Side-chain recognition between a minibinder and XisI

The target was the XisI protein from Bacteroidota: MDKINQYQEAILSLLTDYAQFGKPGPGLETQIIADKERNHFQLLTVGWQNDSKFVYAIAFHLDIKDGKIWVYQNNTDAMIGDELMERGVDKNDIVLAFHAPSERKYTGFAVA

The starting design was a 64-residue minibinder: VSYYVYLDPGEQLTPEEQDVLREFHLVRLMIKVARDDPEEVRRLEGEAEGLARRLEALKEARAQ

This is the structural model for those sequences.
């Protein structure tokens, strides 16, 4: 299995675990959005929490780009870089892209 | 040391809350890097605690 396929599986494993962990309330649905051809991956919650409140919340957004995983959204308390490494991702192939480019050198992951 | 944040599944955070959460994540990574410097760790833990409290205050304010 090549590296890109391994990284796709690592991402989907992470999203699947988080989707199974939380159960949203009635009216809400947790979805994994996975485009393996373009390498875009999201975990989100969507729906009417009640008759007056529509929820659309992206917990994670990850892309595979240039052989690396770019994390554009982490709306959770997860240490997502560590979670990816636990699933076999090389730390130099992880970009925590929700941090500004000037701040990424402090993360211990790749800057780009 | 207690700098924990609580986020409901599917909670939509405001842009300001997202900025605070983003900074909280960065400070936690910096604590891991600084582990051999106890004074820096203590300073960073204080920052993380302050960010966690600020996030909770922002969430409480919008809940009215």
């Amino acid at each position: 299995m090549d590296k890109i396929n391994q990284y796709q599986e690592a991402i989907l494993s992470l999203l699947t675990d988080y989707a199974q962990f939380g159960k949203p309330g009635p009216g809400l649905e947790t979805q994994i959005i996975a485009d393996k051809e373009r390498n875009h991956f999201q975990l989100l919650t969507v729906g009417w929490q009640n008759d007056s409140k529509f929820v659309y919340a992206i917990a994670f957004h990850l892309d595979i780009k240039d052989g690396k995983i770019w994390v554009y959204q982490n709306n959770t308390d997860a240490m997502i870089g560590d979670e990816l490494m636990e699933r076999g991702v090389d730390k130099n192939d992880i970009v925590l892209a929700f941090h500004a480019p000037s701040e990424r050198k402090y993360t211990g992951f790749a800057v780009a | 040391v207690s700098y924990y944040v609580y986020l409901d599944p599917g909670e939509q955070l405001t842009p300001e809350e997202q900025d605070v959460l983003r900074e909280f994540h960065l400070v936690r990574l910096m604590i891991k890097v600084a582990r051999d410097d106890p004074e820096e760790v203590r300073r960073l833990e204080g920052e993380a605690e302050g960010l966690a409290r600020r996030l909770e205050a922002l969430k409480e304010a919008r809940a009215q």

All structures and binding outcomes described here were computed, and none was measured.

The first round combined E11K, R28M and L29M, and predicted affinity was far lower than for the starting design. In the binder's first helix, Arg28 had hydrogen-bonded to the backbone of target Asp77 and rested against Met79, while Leu29 lay against Met79 and Thr107. Loop residue Glu11 had only grazed the target. Methionine cannot replace arginine's hydrogen bond, but the variant could not be placed reliably on the target, and no single edit could be blamed. The starting design remained the working design.

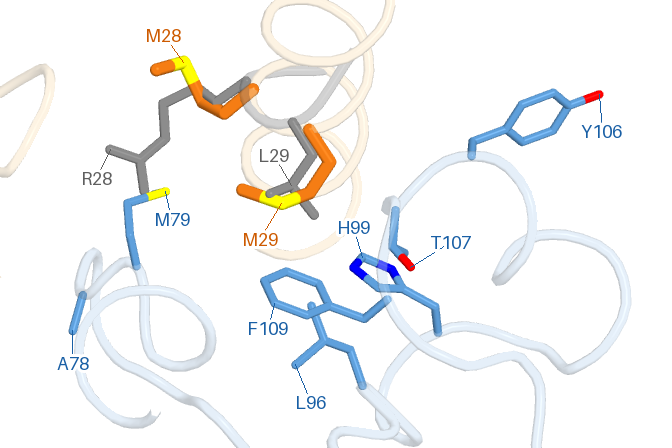
L29M and R28M near target Met79, Leu96 and Thr107, with old side chains in gray, new ones in orange and target residues in blue. In every panel, a dashed line is a polar contact in that particular model; the description keeps to bonds found in a majority of the models.

L29F, tried alone, gave lower predicted affinity and was dropped. Again the binding geometry was uncertain. A rigid aromatic ring may have fitted poorly where leucine had met target Met79 and Thr107.

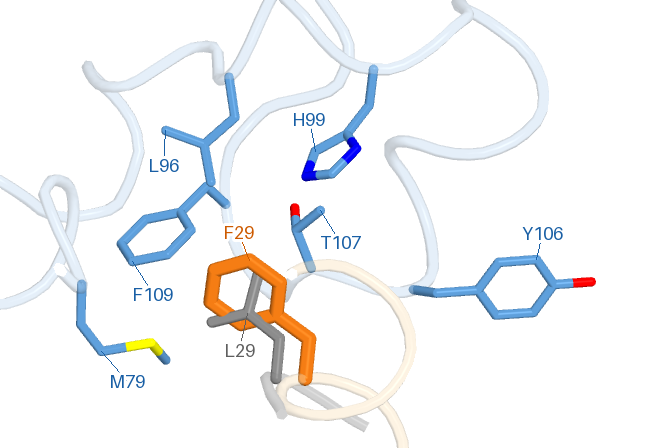
L29F beside target Met79, Leu96 and Thr107.

With H25I, predicted affinity was about the same. Binder His25, in the first helix, had hydrogen-bonded to target Asn74 and the backbone of Thr76. Isoleucine gave up those bonds and lay against Phe98 and His99, while binder Leu21 and Met30 picked up contacts with target Thr76 and Tyr106. Nonpolar packing may have offset the lost bonds. The edit was not kept.

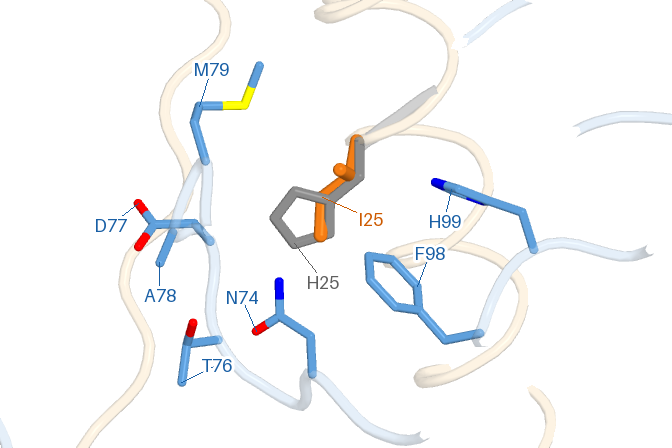
H25I among target Asn74, Thr76, Phe98 and His99.

The next round brought together L7I, G10H and H25M, and predicted affinity was higher. In the binder's loop, Gly10 had scarcely reached the target. Histidine there packed against target Pro24, Thr30 and Thr45 and hydrogen-bonded to both threonines and the backbone of Phe21, a good chemical match for a patch rich in polar groups. Binder Ile7 kept leucine's contact with target Thr76, Met25 traded hydrogen bonds for packing against Asp77 and Met79, and Pro9 gained contact with Phe21. Filling the space at position 10 was a plausible cause, although it was not isolated. All three edits entered the working design.

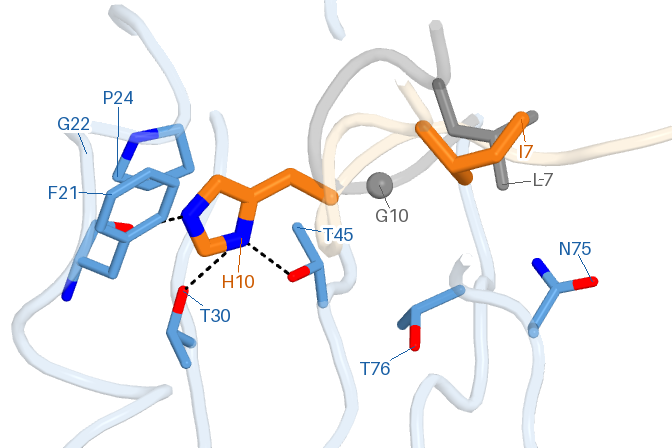
G10H and L7I with target Phe21, Pro24, Thr30, Thr45 and Thr76.

Predicted affinity was far lower after L26N. Leu26, in the binder's first helix, had packed against target His99 and Glu103, whereas asparagine reached only His99. Even polar residues offer ring faces and methylene groups for nonpolar contact, and an amide probably covered these poorly while being costly to strip of water. Leucine stayed.

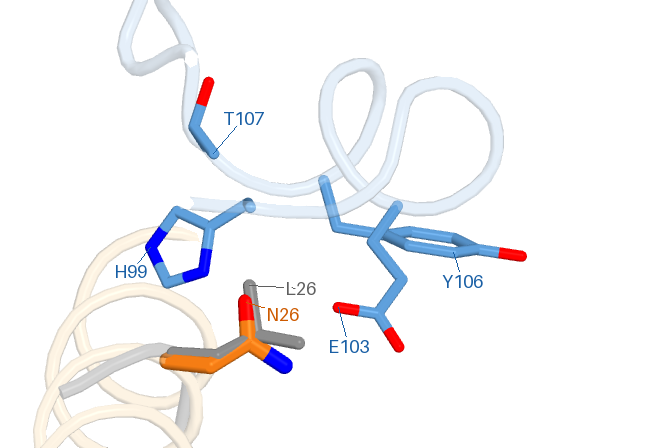
L26N next to target His99 and Glu103.

L29E led to higher predicted affinity and was carried forward. Glutamate preserved the contacts with target Met79 and Thr107 and added Leu96, while binder Lys32 also came to rest on Met79. Its methylene groups may have supplied the packing, but the carboxylate had no evident target partner, so the contacts explained the gain only in part.

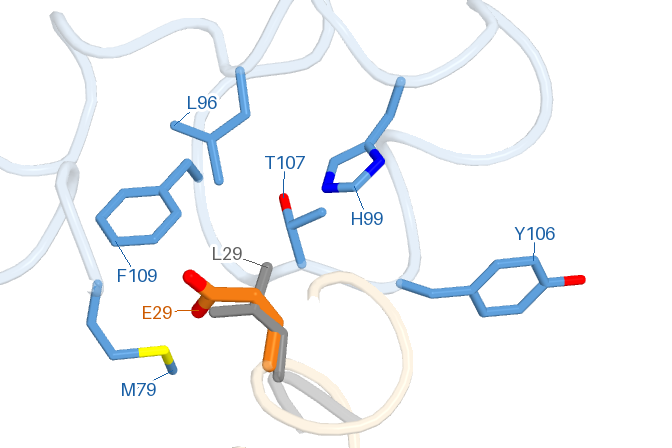
L29E with target Met79, Leu96 and Thr107.

The pair D8G and E56R also gave higher predicted affinity. Neither original binder residue had made a lasting target contact. Gly8 merely brushed target Asn75 and Thr76, and Arg56, in the second helix, made no stable contact. However, binder Ile7 gained a backbone-to-backbone hydrogen bond with target Asp77. Glycine may have let the loop adjust, or removing negative charge may have eased the approach to an acidic patch. Both edits joined the working design, their contributions unresolved.

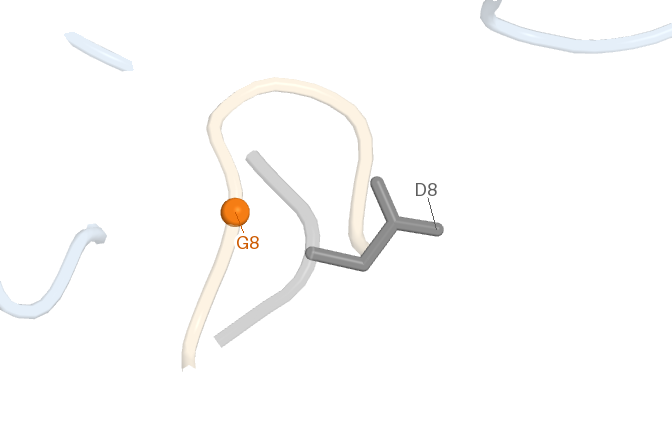
D8G, with no target residue near enough to be drawn.

When L13F was combined with E29R, predicted affinity was lower. In the binder's loop, Phe13 lay against target Asn75 as leucine had. Arg29 formed a salt bridge with target Asp82, hydrogen-bonded to the backbone of Thr107 and reached Phe109, but it left Met79, and the backbone bond from binder Ile7 to Asp77 disappeared. The new polar contacts evidently did not make up for the other changes, and neither edit was kept.

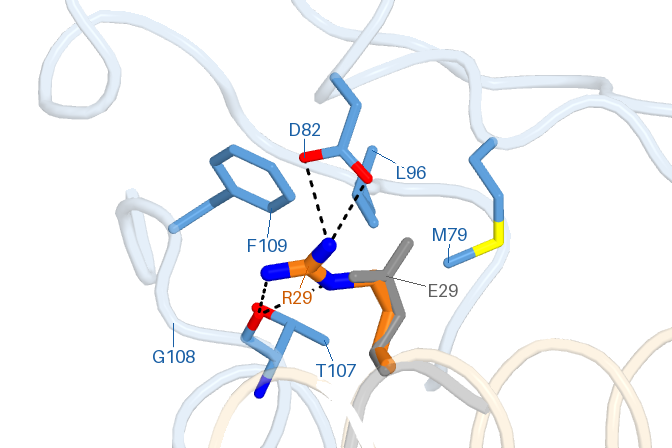
E29R near target Met79, Asp82, Thr107 and Phe109.

I7L, G8D and E29L restored three starting residues, and predicted affinity was far lower. Binder Leu7 touched target Thr76 and Asp77 without the backbone bond, Asp8 made no lasting contact, and Leu29 did not reach Leu96. Binder Tyr6 and Met25 also lost their contacts with target Phe21 and Met79, respectively. This supported Ile7, Gly8 and Glu29 as a set, and they remained in place.

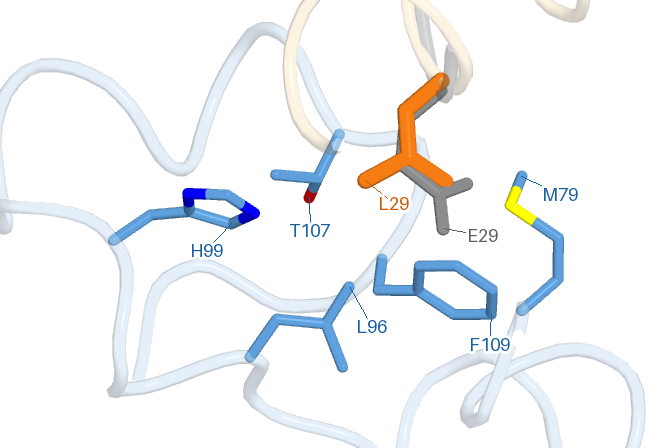
E29L beside target Met79, Leu96 and Thr107.

On its own, L13F gave lower predicted affinity and was discarded. The ring still met target Asn75, and binder Ile7 even added packing against Asp77, so the contacts offered no clear explanation. The result did show that L13F could have contributed to the earlier decline with E29R.

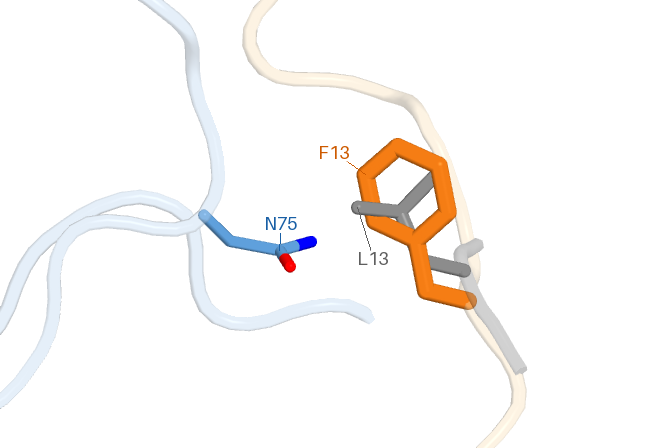
L13F against target Asn75.

Y6F left predicted affinity essentially unchanged. Either ring at this binder loop position packed against target Phe21, suggesting that the hydroxyl mattered little. Binder Pro9 gained a contact with target Tyr18 to no clear benefit, and the working design kept tyrosine.

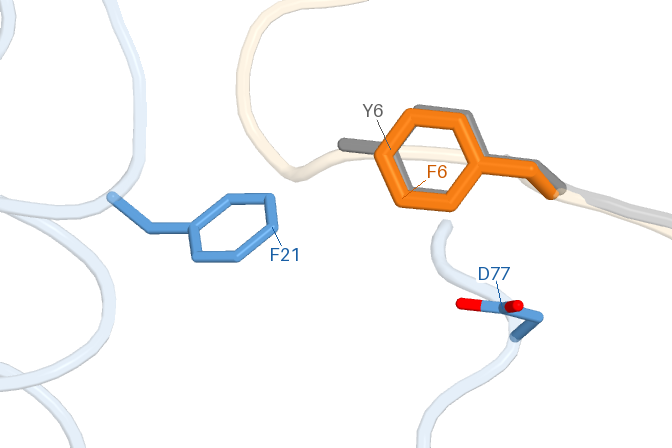
Y6F near target Phe21 and Asp77.

For I7A, L13A and Q18Y together, predicted affinity was far lower. The alanines at binder positions 7 and 13 hardly reached target Thr76 and Asn75, respectively, and the backbone bond to Asp77 was gone. Binder His10 also lost its hold on Thr30 and the backbone of Phe21. In the first helix, Tyr18 packed against and hydrogen-bonded to target Gln73, which the original glutamine had only skimmed. Shortening the branched side chains probably loosened the loop, though the edits were not tested separately. None was retained.

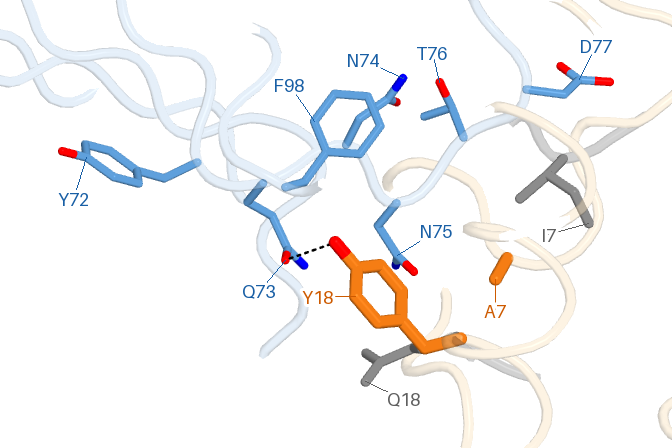
Q18Y and I7A along target Gln73, Asn75, Thr76 and Asp77.

E29K alone resulted in far lower predicted affinity. Lysine kept target Met79 and Thr107, reached Phe109 and formed a salt bridge with Asp82, but lost Leu96. Binder Lys32 had already paired with Asp82, so another positive charge, close to Arg28 as well, may have brought more repulsion than benefit. Glutamate was retained.

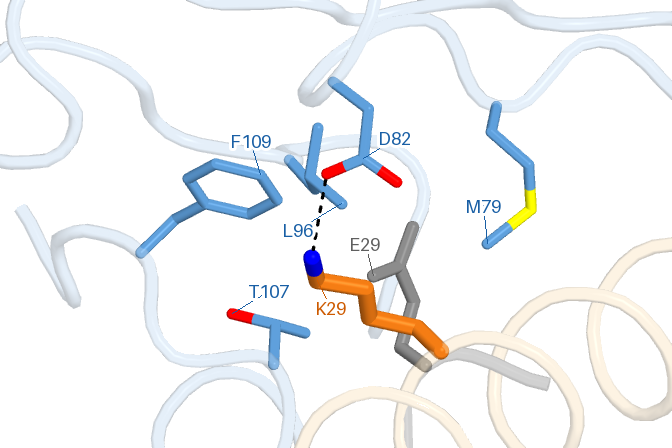
E29K among target Met79, Asp82, Leu96 and Phe109.

Predicted affinity was little changed by H10N. Asparagine in the binder's loop kept the packing against target Pro24 and the hydrogen bond to Thr45, while giving up Thr30 and Phe21. Those lost contacts therefore appeared dispensable. His10 stayed in the working design.

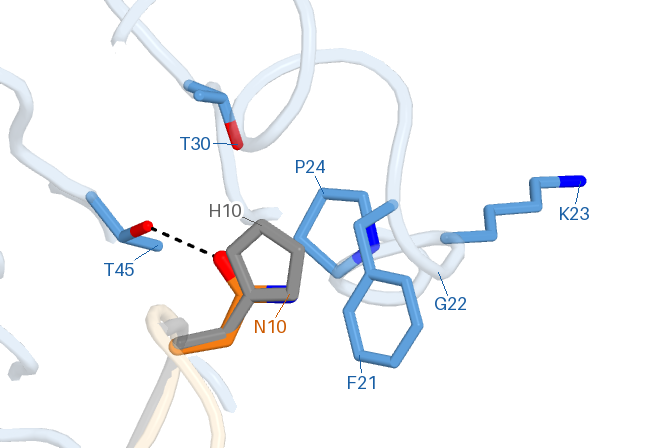
H10N with target Phe21, Pro24, Thr30 and Thr45.

M25Q likewise made no real difference to predicted affinity and was not adopted. Glutamine stayed against target Asp77 and exchanged methionine's contact with Met79 for hydrogen bonds to the backbone of Thr76 and Ala78. As with H25I, polar and nonpolar contacts seemed interchangeable here.

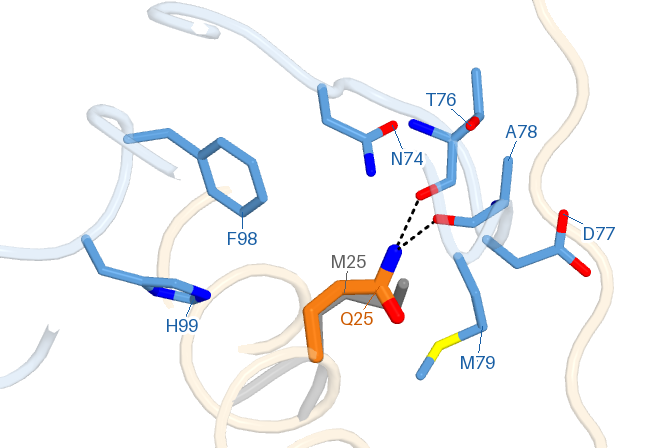
M25Q beside target Thr76, Asp77, Ala78 and Met79.

Pairing P9R with E29R gave lower predicted affinity. Binder Arg9 replaced proline's packing on target Phe21 with a hydrogen bond to its backbone and a contact with Tyr18. Nearby, binder Tyr6 lost Phe21, and His10 lost its bonds to Phe21 and Thr30. Arg29 again bridged to target Asp82, this time keeping Met79. Removing proline may have unsettled the loop, and the result also fitted a dislike of positive charge at position 29, but arginine was never tested there alone. Both edits were dropped.

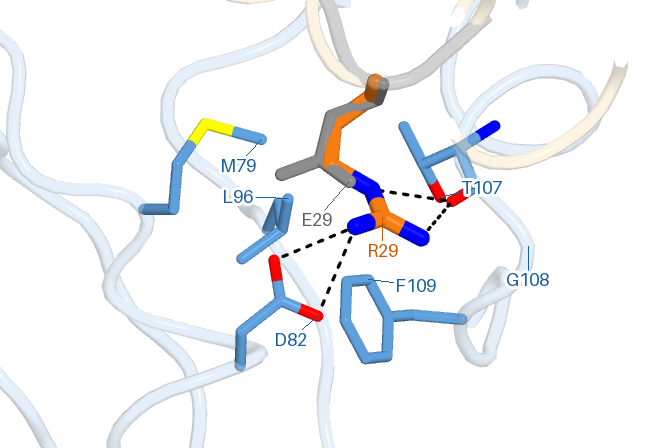
E29R with target Met79, Asp82, Leu96 and Thr107.

The best design overall carried L7I, D8G, G10H, H25M, L29E and E56R. Its predicted affinity was far higher than that of the starting design, and its interface was modelled with confidence.

Its sequence was: VSYYVYIGPHEQLTPEEQDVLREFMLVREMIKVARDDPEEVRRLEGEAEGLARRLRALKEARAQ

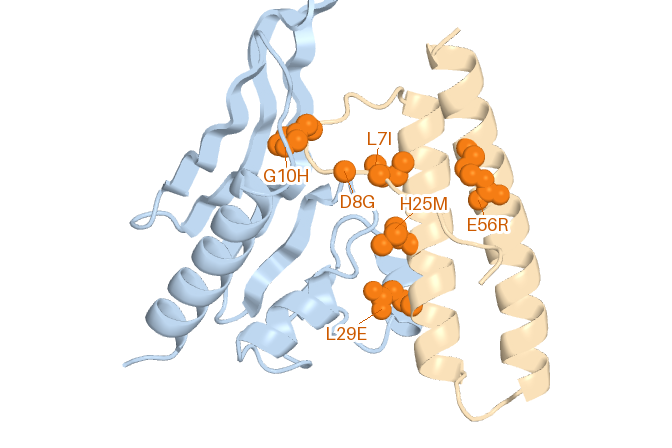
The whole final complex, with the target in pale blue, the binder in pale orange and side chains that differ from the start as orange spheres.

The predictions favored a binder that held XisI with both a loop and a helix. In the loop, they favored an aromatic ring at position 6 against target Phe21, and histidine or asparagine at position 10 against Pro24 and Thr45. Binder Ile7 and Leu13 covered target Thr76 and Asn75, with Gly8 and Pro9 accompanying them, although support for positions 7 to 9 came only from combined edits. Phenylalanine at position 13 was disfavored, as was the variant with alanine at both 7 and 13.

In the helix, the clearest predicted preferences were for nonpolar Leu26 against target His99 and Glu103, and for Glu29 against Met79, Leu96 and Thr107. Binder Arg28 and Lys32 bonded to the backbone of target Asp77 and to Asp82, respectively, but were not tested individually, while position 25 accepted polar and nonpolar side chains. The predictions argued against asparagine at position 26 and against phenylalanine, lysine and probably arginine at position 29, where even a new salt bridge came with lower predicted affinity.